Q: The target is a RiboL-PSP-HEPN domain-containing protein: MNSDLINNINEVRNELKEIKKEINSERHKLSKISKHLTNYSVVRASGRIEILFKKILFDRLKLDCGTSHNRIKDFISKEIIDSSSNPTTGMIEHYLSKFDSNWNKSFSDKLKKHENNIKSDLNSLVQLRHDVAHGNNCTATIDTIITYYESGVLVLDILDSVVSSEGSSIPIISS

The starting design is a 65-residue minibinder: SKEEIKKMNPKQIFKALMKALGNLKAAMDAAEDDSEEDQAKVDAVEEALSVTLPDLLQGLLKLFQ

Modelled complex:
Amino acid sequence: MNSDLINNINEVRNELKEIKKEINSERHKLSKISKHLTNYSVVRASGRIEILFKKILFDRLKLDCGTSHNRIKDFISKEIIDSSSNPTTGMIEHYLSKFDSNWNKSFSDKLKKHENNIKSDLNSLVQLRHDVAHGNNCTATIDTIITYYESGVLVLDILDSVVSSEGSSIPIISS
Amino acid sequence: SKEEIKKMNPKQIFKALMKALGNLKAAMDAAEDDSEEDQAKVDAVEEALSVTLPDLLQGLLKLFQ
């Protein structure tokens, strides 16, 4: 991944670490507040994964368009960047199949080879966002949300490697 | 305020969140354990935060729909 993607990933990673620190330091007094912080973390984490999968896809399609297809770039931007889309692996596959069936197959194959079920983790994060958006409290811990976010980052890394002409694939080491 | 939150981007919402938590931490650090007056101040800040945090969450949700 390029440095801009890494910086965007790290911004929310660091915010989640700060929220975890606050939850742990105030646990006895702030149990209600811990629920609100956990709800916030779900929305922040899932929202960042959504923005970044759209950015990865759009940045590659923008390169393919070059400098002379501005109306096509504008249409693609409105259809991808401005859309309200859940960042599930199924939604990512849906977008990939619209543009390149080889991208979709490569992405699906790489997801299946992953030791951890990162697909399930990302889909669980999206479900937690739906629950919070409908007024329900998140039932997962901050540690679980961080794990789901890191699984979403691994999905983004696979997506970036698939749409990149560089073809490099670096194994993802869980911490 | 809800009107101010509607104008915020996600970074600004996070900073407001951390500032609100910092205010509560400062009240807790200043409070003596056996002081009813100090504990009442902590409770008041905690109650204000219970209103503020849902508002910040709603602001964030509107940005991501």

Where do they meet?

A: The binder lays helices 2 and 3 across a mostly helical site. Helix 2 covers target residues including I19, E22, L30, L37 and Y40, while helix 3 runs from the target's K29 past I33, H36 and V43 to G47. The structures are computed, so every binding effect is a prediction rather than a measurement. Each variant is compared with the reference, the best design so far.

Q: Would the binder mutation L57W likely compromise its hold on the target?

A: Yes, the predicted hold loosens. L57, on helix 3, rests against the target's N39, V43 and V132. With tryptophan there is no reliable bound arrangement, which suggests that the double ring needs more room than this spot offers.

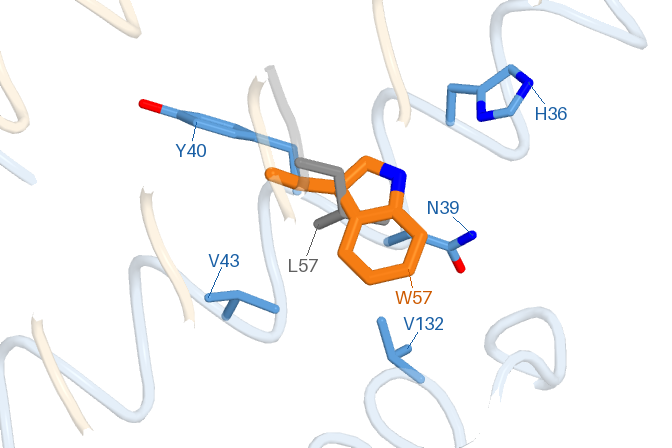
L57W near target H36, N39, Y40, V43 and V132, with the old side chain gray, the new one orange and target residues blue. Dashes in these pictures mark polar contacts in a single prediction; only those that persist from model to model count as bonds in the text.

Q: Does L49Y weaken the interaction?

A: Yes, it is predicted to weaken it greatly. L49, on helix 3, makes a nonpolar contact with target I33. The tyrosine variant cannot be placed with confidence, perhaps because a long, rigid aromatic side chain fits poorly against that isoleucine.

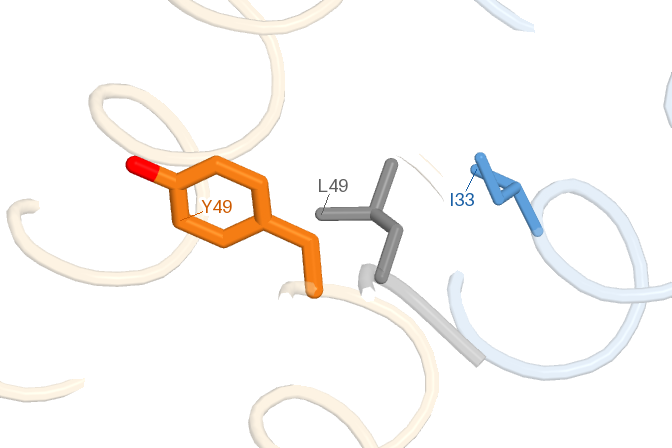
L49Y beside target I33.

Q: Suppose L53R were present. Would this become a poorer binder?

A: Yes, a far poorer one, by prediction. L53 lies midway along helix 3, against target I33 and H36. Arginine leaves the binding geometry uncertain, and putting a charge into that packed patch is probably costly.

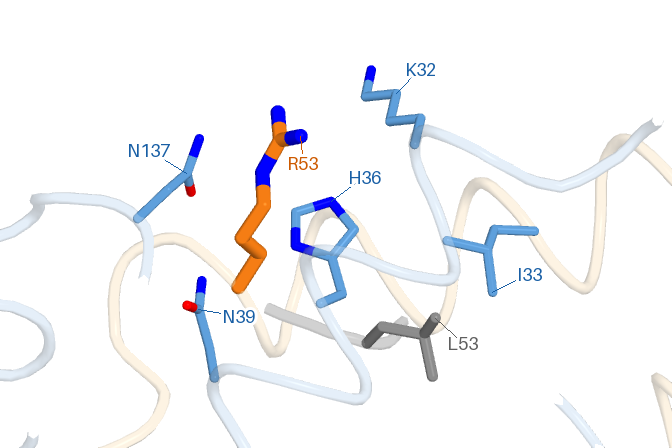
L53R, overlaid on the reference pose, with target K32, I33, H36, N39 and N137.

Q: Judge the D43Q variant: does binding drop?

A: Yes, predicted binding drops. D43, on helix 3, forms a salt bridge with target K29. Neutral glutamine cannot supply that charge pairing, a plausible cause, though the variant's own contacts are too uncertain to read.

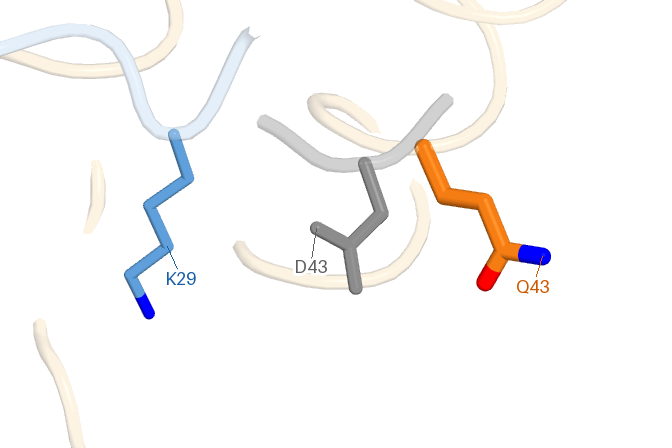
D43Q beside target K29.

Q: Is L24I a gain-of-affinity mutation?

A: No, it reduces predicted affinity. L24, on helix 2, touches target L30, and the variant settles into no dependable pose. Isoleucine is the same size and similarly nonpolar, so its branching next to the backbone may be the difficulty.

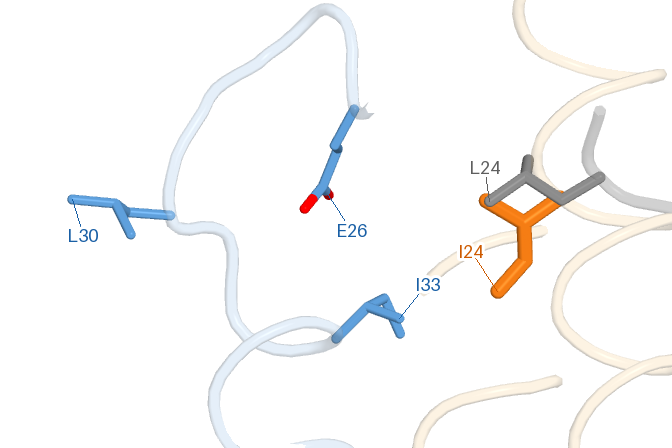
L24I with target E26, L30 and I33.

Q: Does F64Q reduce the binder's affinity?

A: No, it raises the computed affinity, and this variant replaces the starting design as the reference. At the end of helix 3, F64 lies against target G47 and I51. Glutamine instead touches target V43 and hydrogen-bonds to its backbone, while binder L17 gains contact with target I19. A directional polar bond may secure this helix end better than a hydrophobic ring.

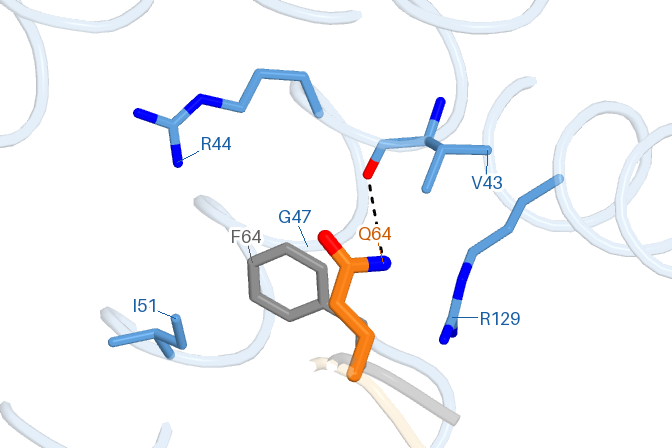
F64Q with target V43, R44, G47, I51 and R129.

Q: Would L21V likely compromise the hold on the target?

A: Unlikely; the hold is predicted to tighten, and L21V is carried forward. Valine on helix 2 keeps both of leucine's target partners, E22 and L37. Binder L24 gains target I33, while binder L17 loses target I19. The shorter side chain may let the helix settle differently against the site.

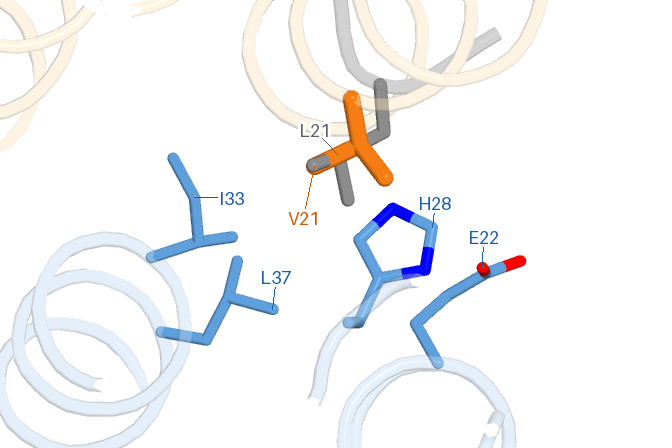
L21V with target E22, H28, I33 and L37.

Q: Does L49T weaken the interaction?

A: No, the modelled interaction tightens, so L49T joins the reference. Threonine touches target I33 just as leucine does, and the contacts alone do not explain the gain. Taken with the tyrosine result, it suggests that this position prefers a compact side chain.

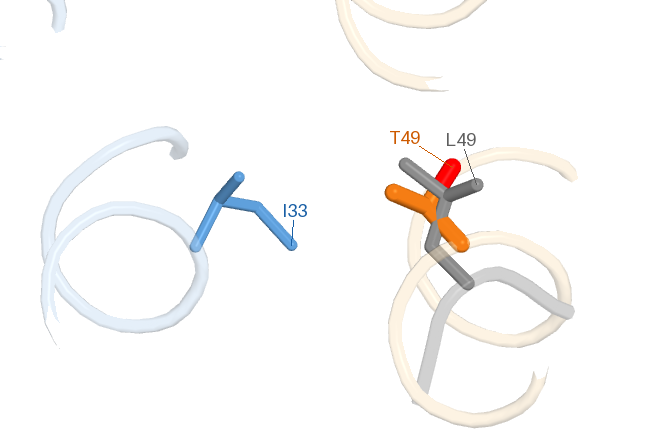
L49T beside target I33.

Q: Suppose D34G were present. Would the binder be poorer?

A: No, it is expected to be about as good as before, and the reference keeps D34. This binder loop position has no lasting contact with the target as either aspartate or glycine, which fits the neutral result.

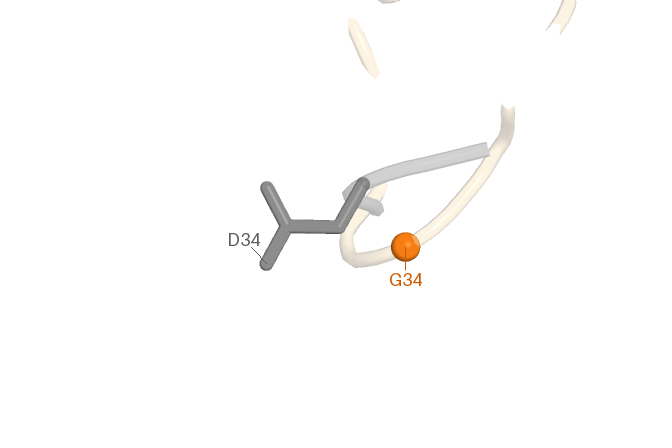
D34G, with no target residue near enough to draw.

Q: Judge the L57F variant: does binding drop?

A: Yes, it drops sharply in the prediction. Leucine's fit against target N39, V43 and V132 gives way to a complex with no trustworthy pose. Phenylalanine and tryptophan both fare badly here, strengthening the inference that aromatic bulk crowds this spot.

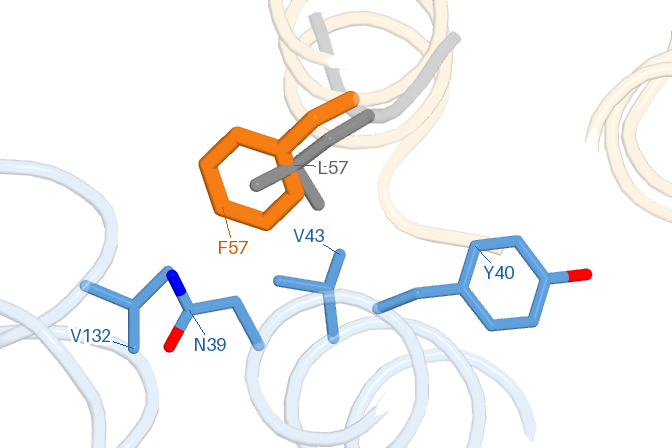
L57F with target N39, Y40, V43 and V132.

Q: Is M28W a gain-of-affinity mutation?

A: No, predicted affinity is essentially unchanged, so M28 stays. This helix 2 methionine touches target R27 and K29. Tryptophan leans on K29 and hydrogen-bonds to its backbone, but two salt bridges disappear: binder D29 to target R27, and binder D43 to target K29. The gain and losses may cancel.

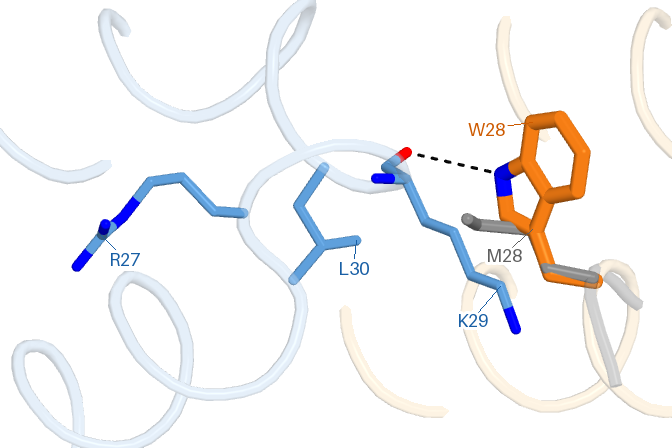
M28W with target R27, K29 and L30.

Q: Does L57T reduce affinity for the target?

A: No, it raises predicted affinity and enters the reference. Threonine keeps target V43 and trades N39 and V132 for Y40. Elsewhere, binder L17, L61 and Q64 pick up target I19, R129 and G47, respectively, while binder L24 loses target L30 and binder L53 loses target I33. A smaller residue may let the end of helix 3 seat more closely, consistent with the poor showing of both aromatics.

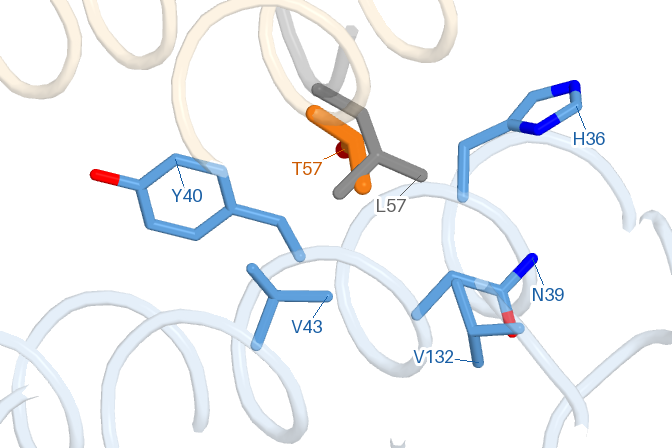
L57T with target H36, N39, Y40, V43 and V132.

Q: Would L61W likely compromise the binder's hold?

A: Unlikely; the computed hold stays about the same, and L61 remains. Both side chains reach from helix 3 to target V43, R129 and A133. The ring seems to be accommodated, but it adds no partner, and binder Q64 loses a hydrogen bond that it makes to target R129 in the reference.

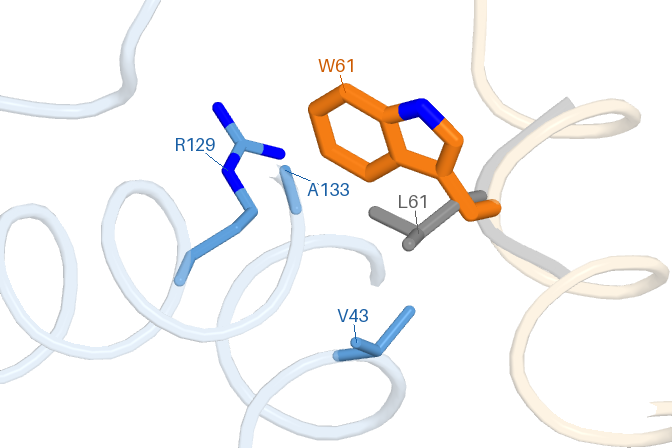
L61W with target V43, R129 and A133.

Q: Does E46Q weaken the interaction?

A: No, the predicted interaction is essentially unaffected, and the mutation is not kept. In the current reference, E46 on helix 3 has no stable target partner. Glutamine meets target K29 and K32, binder L24 and K25 gain target L30, and binder V42 gains target K29. Why these additions bring no benefit is unclear from the contacts.

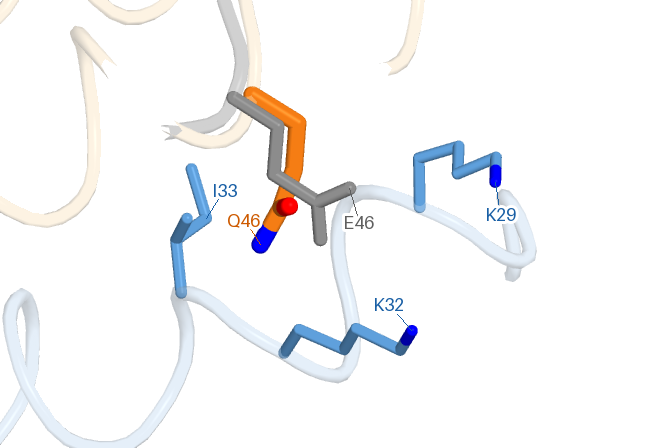
E46Q with target K29, K32 and I33.

Q: Suppose L24F were present. Would this become a poorer binder?

A: No, it is modelled as about equally good, so L24 stays. Leucine now touches target I33, and phenylalanine reaches both I33 and L30. Alongside the isoleucine result, this hints that shape matters more than size at this helix 2 position, although the two variants come from different references.

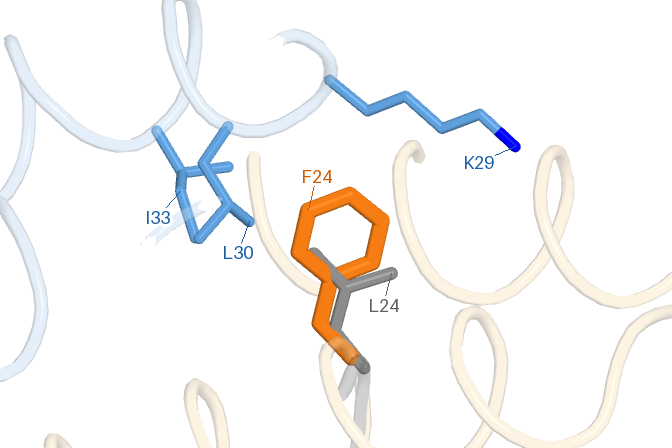
L24F with target K29, L30 and I33.

Q: Judge the L17P variant: does binding drop?

A: Yes, predicted binding falls steeply. L17 nestles among target I19, L37 and Y40, and proline holds none of them. Binder V21 also loses target L37, and binder L24 shifts from target I33 to L30. Proline lacks the backbone hydrogen-bond donor that a helix uses, so it probably distorts helix 2 as well as removing a hydrophobic anchor.

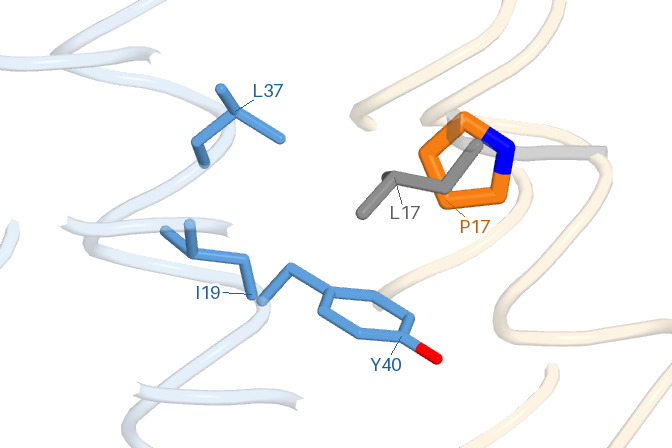
L17P with target I19, L37 and Y40.

Q: Is S50A a gain-of-affinity mutation?

A: No, computed affinity is about the same, and S50 is retained. This helix 3 serine only grazes target K32, I33 and H36, and alanine brushes the last two. The hydroxyl appears to contribute little.

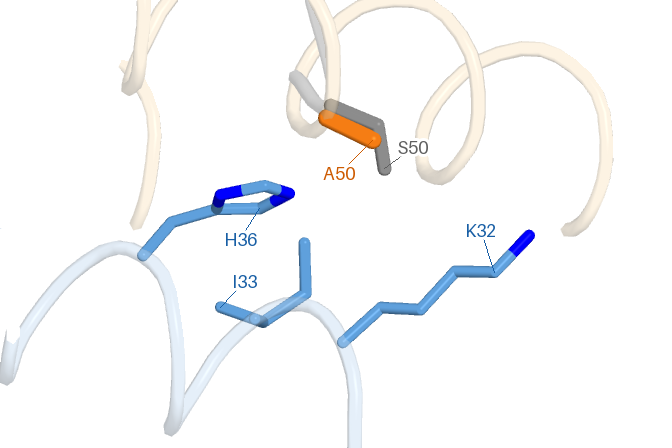
S50A with target K32, I33 and H36.

Q: Does L53S reduce the binder's affinity?

A: Yes, the predicted reduction is large. In this reference, L53 sits against target H36 and L37, whereas serine keeps only H36. Binder M28 gains target L30, but binder I13 and L17 lose target Y40 and I19, respectively, and binder Q64 loses its hydrogen bond to target R129. Since arginine also does badly, nonpolar packing here may steady both helices on the target.

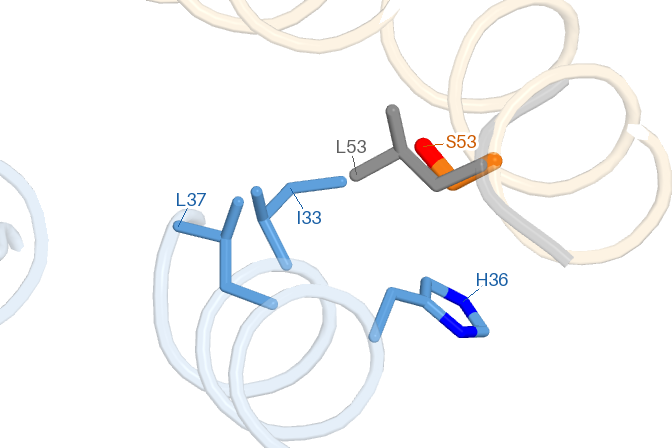
L53S with target I33, H36 and L37.

Q: Which design ranks best overall?

A: The one carrying L21V, L49T, L57T and F64Q. It is predicted to bind far better than the start, and its interface is modelled with confidence.

Its sequence is: SKEEIKKMNPKQIFKALMKAVGNLKAAMDAAEDDSEEDQAKVDAVEEATSVTLPDLTQGLLKLQQ

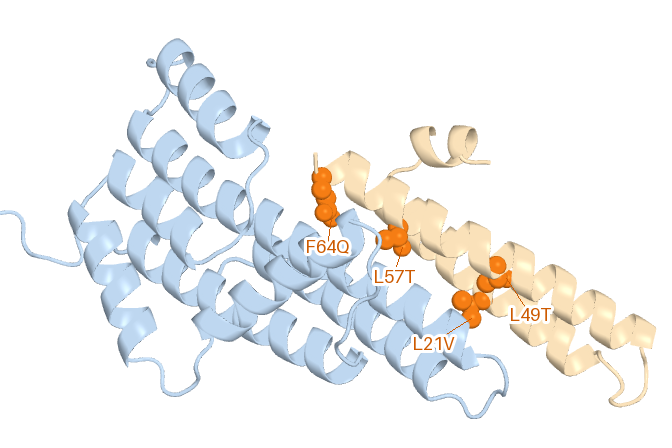
The whole final complex, with the target pale blue, the binder pale orange and the side chains that differ from the start as orange spheres.

Q: What does this target want from a binder?

A: The predictions favor a nonpolar core spread over two helices. On helix 2, binder F14, L17 and V21 together cover target I19, L37 and Y40. On helix 3, binder L53 meets target H36 and L37, while binder L60 and L61 lie against target V43. Leucine at 17 and 53 has the strongest support, whereas the roles of F14 and L60 rest on contacts alone.

They also favor compact side chains at certain binder positions: valine at 21, threonine at 49 against target I33, and threonine at 57 against target Y40 and V43. The edges suit polar residues. Binder Q64 hydrogen-bonds to target R129 and the V43 backbone, and binder K11, K25 and D29, though never varied, form salt bridges with target E11, E22 and R27, respectively.

In the binder, the predictions argue against aromatic rings at 49 or 57, arginine or serine at 53, proline at 17 and, at least in the starting design, isoleucine at 24 or glutamine at 43. Larger rings at 24, 28 and 61 are tolerated but bring no predicted gain.